# Side-chain swaps in a minibinder against a Deinococcus ArsR family regulator

Target, an ArsR family transcriptional regulator from Deinococcus: MSPHEQQYARRTARGTLLAHLYRLQDNGLCDPATPRTATRLMLEGLGASGMMPPPDLALNSLRWLEGAGYVTVEWGLDDHTIYESVTLTQKGIDLYESRDARTREPGLLLQPRR

Starting binder, 73 residues: MSKKELKRLKKELKRFSKLVERAVKKNPDDDKKKELKKAIKQAKNAKDGDEFKIAVRKFFSILNELIDFPGEQ

Here is the predicted structure of the unmutated complex.
Amino acid sequence: MSPHEQQYARRTARGTLLAHLYRLQDNGLCDPATPRTATRLMLEGLGASGMMPPPDLALNSLRWLEGAGYVTVEWGLDDHTIYESVTLTQKGIDLYESRDARTREPGLLLQPRR
Amino acid sequence: MSKKELKRLKKELKRFSKLVERAVKKNPDDDKKKELKKAIKQAKNAKDGDEFKIAVRKFFSILNELIDFPGEQ
Repeated sequence: MSPHEQQYARRTARGTLLAHLYRLQDNGLCDPATPRTATRLMLEGLGASGMMPPPDLALNSLRWLEGAGYVTVEWGLDDHTIYESVTLTQKGIDLYESRDARTREPGLLLQPRR
Repeated sequence: MSKKELKRLKKELKRFSKLVERAVKKNPDDDKKKELKKAIKQAKNAKDGDEFKIAVRKFFSILNELIDFPGEQ
């Protein structure tokens, strides 16, 4: 895979994860007590339909999203290759809802909302 | 997957399925809603982690057909 294809794949994976988190929240599928939080079960379950990035790419995408402030991640106690849950931050919500997300955040690619 | 983890994930799926029933209530596709309930039952009855994962994949595949997906349409 070329460097450009690798960069595109990373940006797409980051956007896909952000969109999955937003989709769960927007459809009322997060726990009312933790309304922006998706568990590993919920995120990996969406991957069963082919919308989740491959495991290593998904983990690196979560690290990137957390570092950029769009999510917070509850990592495994002794193993940062395992996560328990992911919480969408207000910054992540605002990015997803922006009409110019692709320009505002070049580090990820979102599918056009329809 | 350990027996303890499987039991925990089943409880988590049960809680999530209640939220899902509310979210898909207005969807008119009764056949898919029946299949969704069947997948939940399959996950509840799973003997091990592999059977549980199979049932969960069916559950989410059906759910994706029943709810709106941001950025589509």

The site centers on two helical stretches of the target, around Arg23 and from Arg40 to Ser49, with neighboring loops. The binder faces it with helix 1, helix 3 and its tail loop, and the starting design is the first lead. Every structure and outcome here is computed, and none is measured.

## F60L

What happens to affinity when F60L enters the binder?

Prediction: Affinity falls. In the current lead, Phe60 of helix 3 rests on target Met42, Gly45 and Leu46. The variant has no reliable pose, perhaps because leucine covers less of this surface than a flat ring.

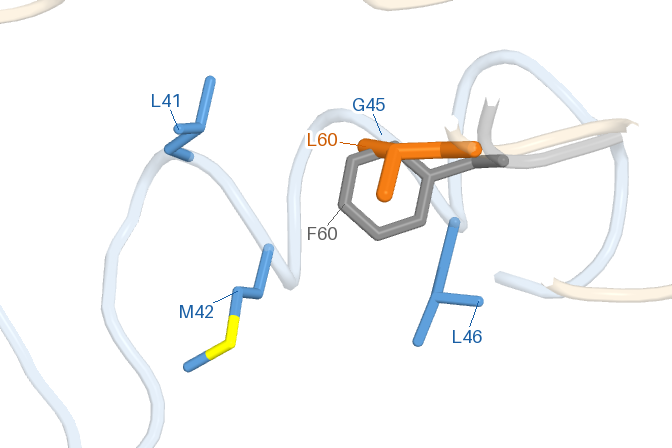
F60L near target Leu41, Met42, Gly45 and Leu46, with the old side chain gray, the new one orange and target residues blue. Here and below, any dashes link polar atoms that lie close in one sampled model; the text goes by what most predictions agree on, which may be fewer bonds.

## F16M+F60L+F69I

Does F16M+F60L+F69I leave binding intact?

Prediction: No, it impairs binding. Besides Phe60, the binder gives up Phe16, which lies against target Leu29 and Met42, and Phe69, against target Arg23. No dependable pose emerges, and F60L alone could account for that.

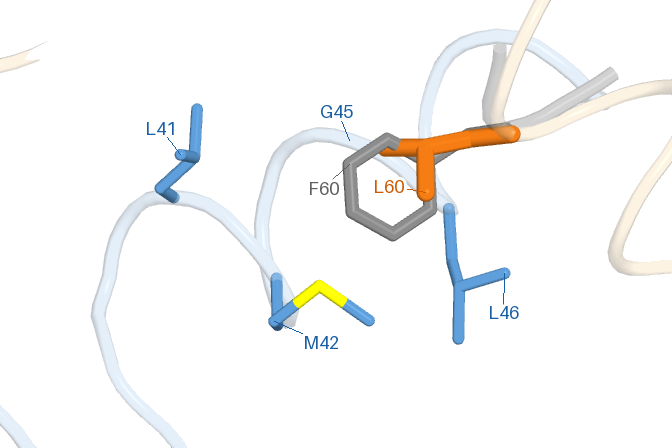
F60L beside target Leu41, Met42, Gly45 and Leu46.

## E12L+R57L+F60K

Does the E12L+R57L+F60K variant enhance binding?

Prediction: No, it greatly reduces binding. Leucine cannot reproduce binder Glu12's hydrogen bond to target Thr39, and lysine puts a charge where Phe60 meets nonpolar surface. Binder Arg57 only grazes target Ala48. The pose is uncertain, and the swaps' effects cannot be separated.

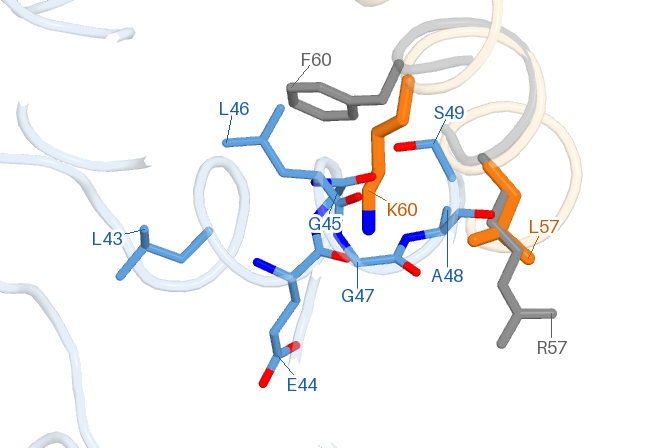
F60K and R57L, overlaid on the earlier pose, near target Leu43 through Ser49.

## R15E+I67E+E72D

How does affinity respond to R15E+I67E+E72D?

Prediction: Affinity falls, and the placement becomes unreliable. Binder Arg15 and Glu72 have little target contact, whereas Ile67 in the tail leans on target Arg23 and Asn27. Losing that packing is a plausible cause, though not an isolated one.

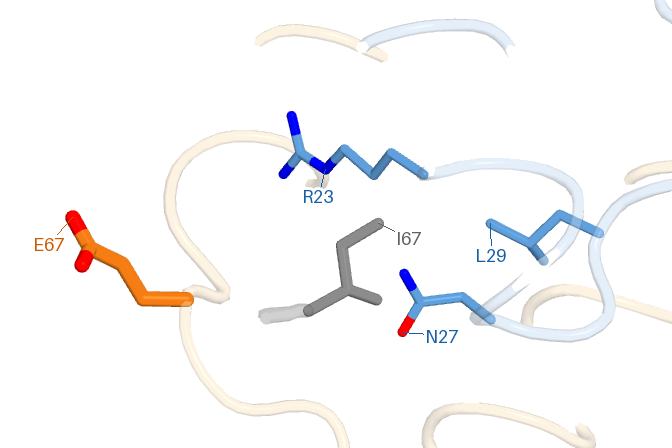
I67E, overlaid on the earlier pose, near target Arg23, Asn27 and Leu29.

## N64F

Does N64F leave binding intact?

Prediction: Yes, and it improves it. Asn64 in helix 3 hydrogen-bonds to target Arg23 and Ser49; phenylalanine instead settles against target Leu46, Ser49 and Met51. Binder Phe16, Phe52 and Phe60 also gain contact with target Leu41, while Phe60 leaves Leu46. Nonpolar packing seems to outweigh the lost hydrogen bonds. This variant becomes the current lead.

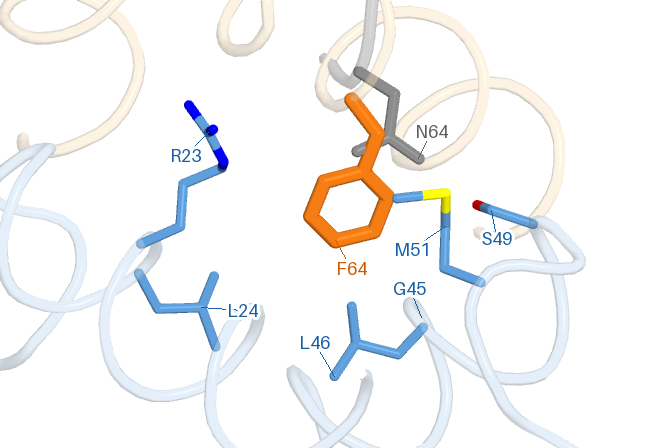
N64F among target Arg23, Leu46, Ser49 and Met51.

## F16L+A23F+F64H

Does F16L+A23F+F64H enhance binding?

Prediction: No, it sharply reduces binding, leaving no trustworthy pose. The binder's ring over target Leu29, Leu41 and Met42 goes, and polar histidine replaces the one by target Leu46 and Met51. Binder Ala23, at the edge near target Leu29, becomes bulky. Any of these could contribute.

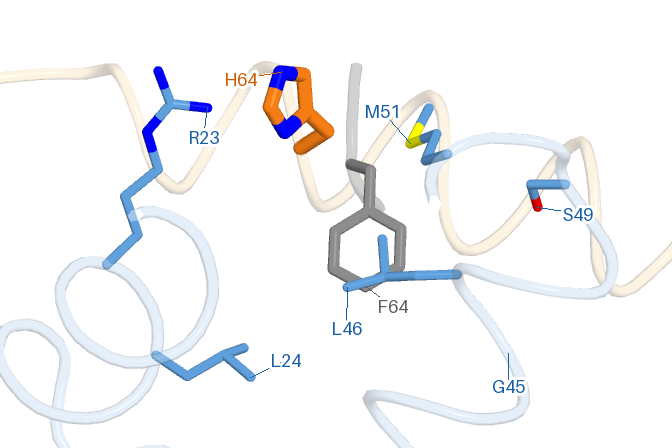
F64H among target Arg23, Leu46, Ser49 and Met51.

## F16D

What happens to affinity with F16D?

Prediction: Affinity falls. In helix 1, Asp16 hydrogen-bonds to target Thr39 and still touches Met42, but loses the ring's contacts with target Leu29 and Leu41. One hydrogen bond apparently cannot repay putting a charge on this greasy patch.

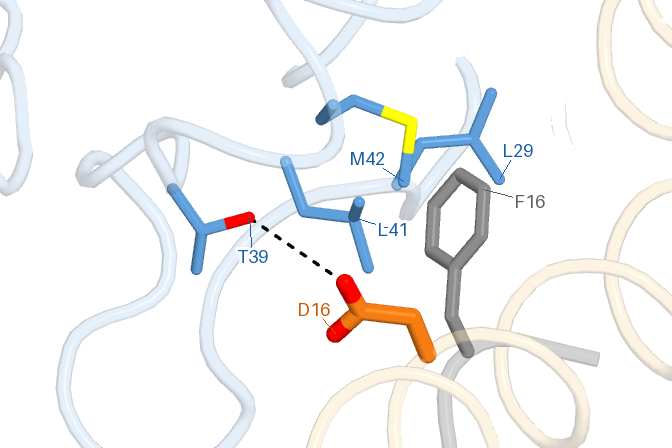
F16D near target Leu29, Thr39, Leu41 and Met42.

## A23L+R57K+F60V

Does binding survive A23L+R57K+F60V intact?

Prediction: No, it is badly impaired, with no convincing pose. Valine is probably too short to replace binder Phe60 across target Leu41, Met42 and Gly45. The larger residue at binder position 23 and the lysine replacing Arg57, beside target Ala48, remain possible contributors.

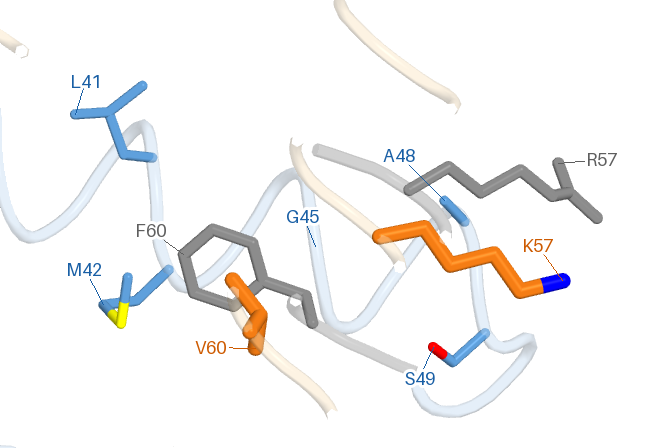
F60V and R57K near target Leu41, Met42, Gly45, Ala48 and Ser49.

## V56L+R57K+S61D

Does the V56L+R57K+S61D variant enhance binding?

Prediction: Yes, it greatly enhances binding. All three swaps lie in helix 3. Leu56 keeps valine's contact with target Leu41 and extends to Glu44 and Gly45. Lys57 rests on target Ala48, as arginine does. Asp61 hydrogen-bonds to target Ser49, which serine scarcely reaches. Fuller packing and new polar contacts may both help, but no swap is tested alone. All three carry forward in the current lead.

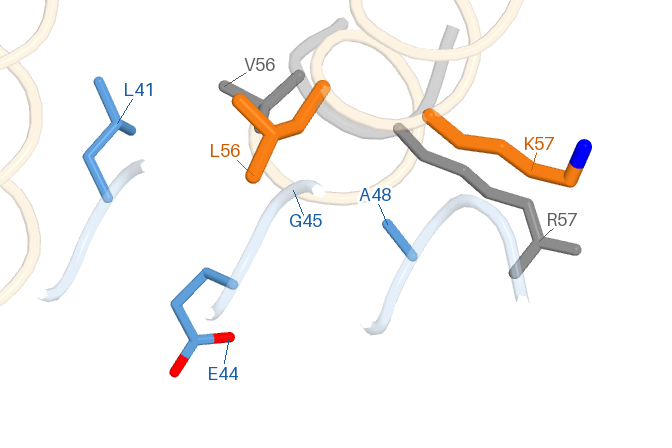
V56L and R57K beside target Leu41, Glu44, Gly45 and Ala48.

## D68N

What does D68N do to affinity?

Prediction: Affinity holds about steady. Neither side chain at this tail position makes lasting contact with the target, so the charge seems to matter little. The current lead keeps Asp68.

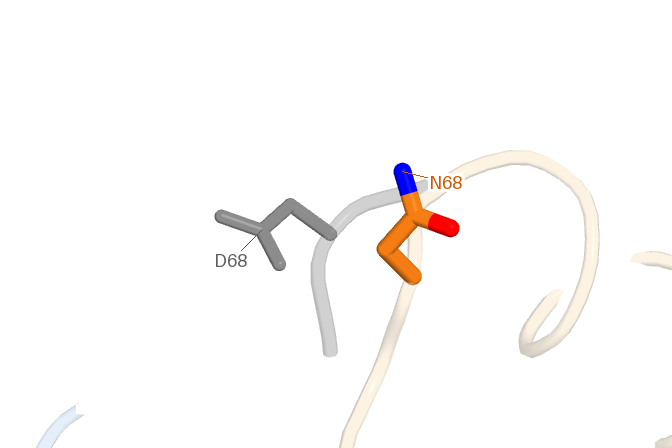
D68N, with no target residue close enough to draw.

## G71N

Does G71N leave binding intact?

Prediction: Yes, essentially untouched. Gly71 in the binder's tail just brushes target Met51, and asparagine finds no stable partner. The swap is not kept.

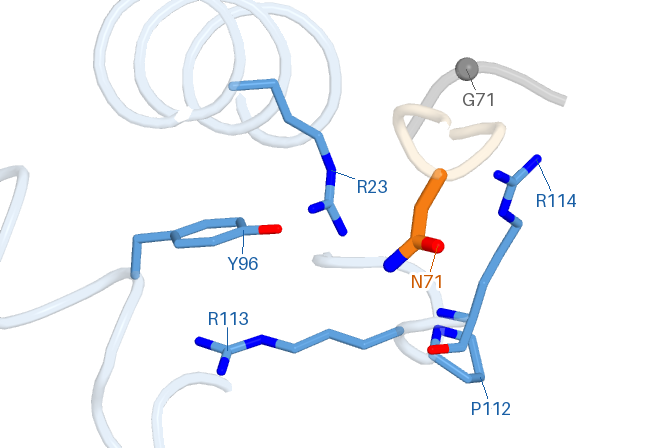
G71N, with the old binder overlaid on the new pose, near target Arg23, Tyr96 and Pro112 through Arg114.

## L9E

Does L9E strengthen binding?

Prediction: No, it weakens binding considerably. Leu9 in helix 1 lies against target Arg40 and Leu41. Glutamate loses that packing and sits near target Glu44, where like charges probably repel. Binder Glu5 also loses its salt bridge to target Arg40, and Glu12 its hydrogen bond to the Leu41 backbone.

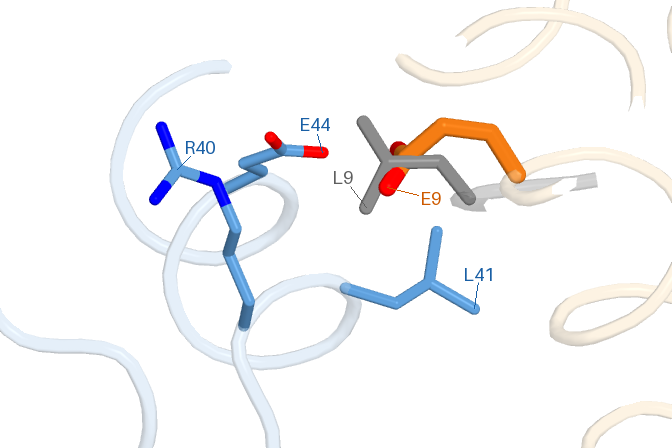
L9E near target Arg40, Leu41 and Glu44.

## L13K

What happens to affinity when L13K is introduced?

Prediction: Affinity falls steeply. Binder Leu13 helps enclose target Leu41, while lysine makes no sustained contact. The pose shifts, and binder Glu5 and Leu9 lose their contacts with target Arg40 and, for Leu9, Leu41. A charged side chain seems poorly suited to this nonpolar cluster.

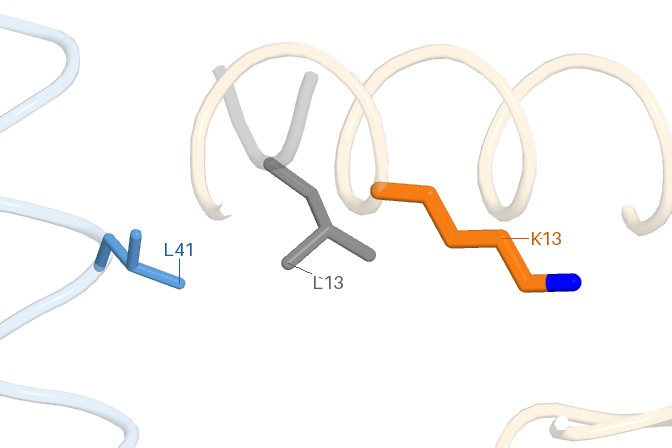
L13K beside target Leu41.

## L13A+F16Q+L56Y

Does L13A+F16Q+L56Y preserve binding?

Prediction: No, it severely impairs binding. Binder Ala13 hardly reaches target Leu41, and Gln16 keeps Leu41 but loses Leu29 and Met42. Tyr56 touches Leu41 and hydrogen-bonds to its backbone, yet gives up target Glu44 and Gly45. The combined loss of packing likely outweighs the added bond.

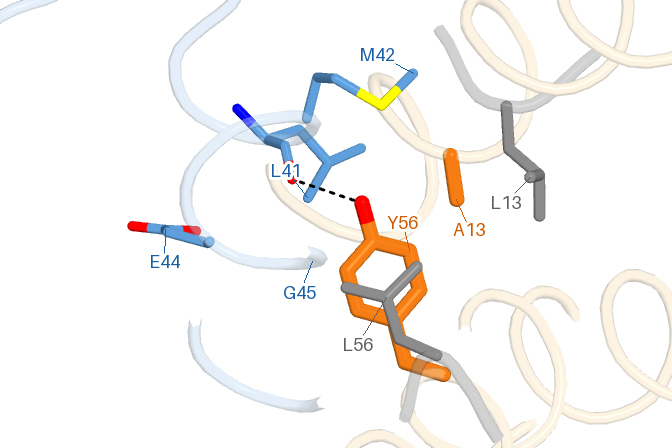
L56Y and L13A near target Leu41, Met42, Glu44 and Gly45.

## R8M+F16M+D68E

Does the R8M+F16M+D68E variant enhance binding?

Prediction: No, it greatly reduces binding. Replacing binder Arg8 removes a like charge near target Arg40, but also a salt bridge to target Glu84. Met16 holds target Leu41 and Met42 but misses Leu29, and Glu68 stays out of contact. The first two swaps are the likelier causes.

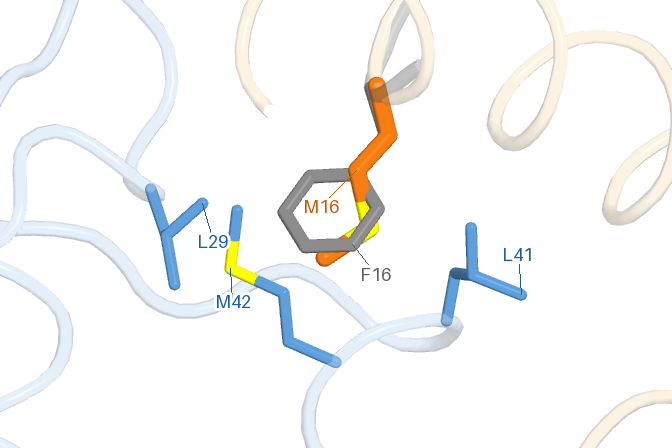
F16M near target Leu29, Leu41 and Met42.

## E12R+L56G+K57L

How does affinity change with E12R+L56G+K57L?

Prediction: Affinity drops sharply. Binder Arg12 loses glutamate's hydrogen bonds to target Thr39 and the Leu41 backbone, and only skims the positive Arg40. Gly56 has no side chain to pack and may loosen helix 3, while Leu57 loses target Ala48. The pose moves, and no single swap can be blamed.

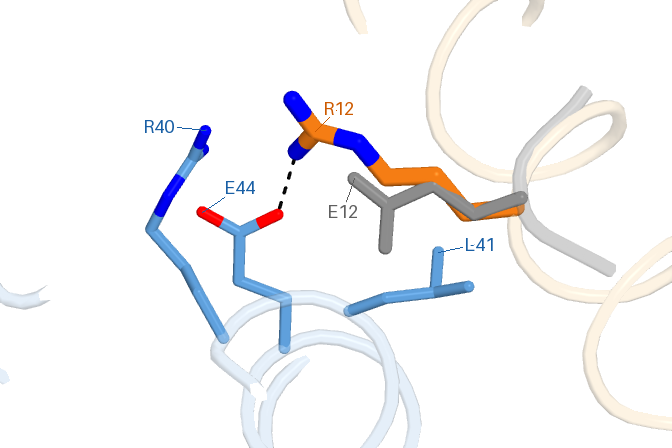
E12R, with the old binder overlaid on the new pose, near target Arg40, Leu41 and Glu44.

## V20S+F60L+F69W

Does V20S+F60L+F69W leave binding intact?

Prediction: No, it impairs binding heavily. Binder Leu60 keeps target Gly45 but loses Met42, consistent with the earlier result for F60L alone. Trp69 retains target His20, Arg23 and Leu24, trading Met51 for Leu46. Ser20, like valine, only grazes target Leu29. Binder Leu9 also loses its packing, so the cost may be spread widely.

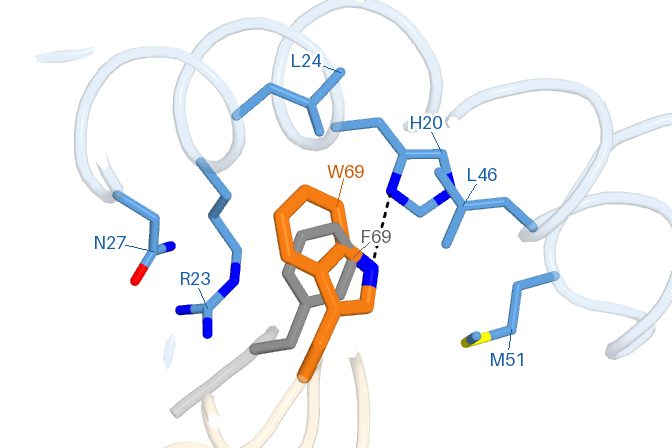
F69W among target His20, Arg23, Leu24, Asn27, Leu46 and Met51.

## V20I

Does V20I enhance binding?

Prediction: No, it reduces binding. Either side chain in helix 1 makes only glancing contact with target Leu29, so direct contacts do not explain the result. The effect may be indirect: binder Phe16 exchanges target Leu29 and Leu41 for Asp31, Pro32 and Thr39, and binder Leu19 loses target Cys30.

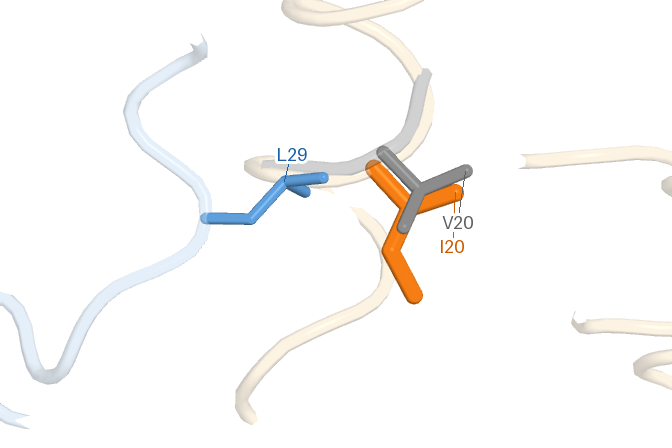
V20I beside target Leu29.

## What this target wants from a binder

The best design is V56L+R57K+S61D+N64F, with a confidently modelled interface and predicted binding far stronger than at the start.

Final sequence: MSKKELKRLKKELKRFSKLVERAVKKNPDDDKKKELKKAIKQAKNAKDGDEFKIALKKFFDILFELIDFPGEQ

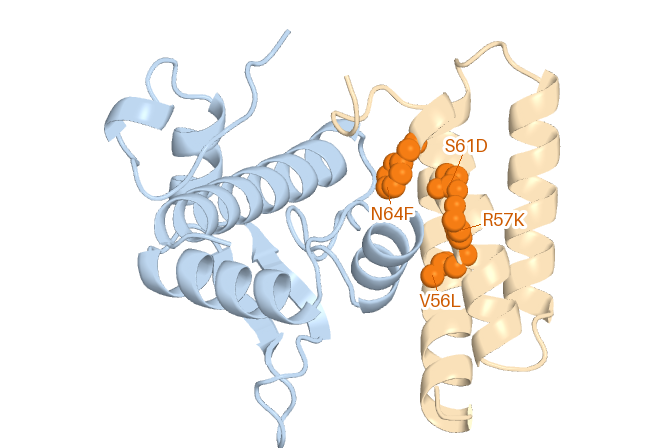
The final complex, with the target pale blue, the binder pale orange and side chains that differ from the start as orange spheres.

The predictions favor a nonpolar wrap around target Leu41, built from binder Leu9, Leu13, Phe16, Phe52 and Leu56. They also favor phenylalanine at binder position 60, over target Met42 and Gly45, and at 64, against target Leu46 and Met51. Single swaps support the choices at 9, 13, 16, 60 and 64. Phe69 extends the packing to target His20, Arg23 and Leu24, though it is never changed alone.

The favored design borders this core with polar pairs: binder Glu5 with target Arg40, Arg8 with Glu84, Glu12 with Thr39 and the Leu41 backbone, and Asp61 with Ser49. Leu56, Lys57 and Asp61 are supported only as a set.

The predictions disfavor charges at binder positions 9, 13 and 16, a smaller side chain at 60, and isoleucine in place of Val20. Tail positions 68 and 71 tolerate asparagine, with no computed gain.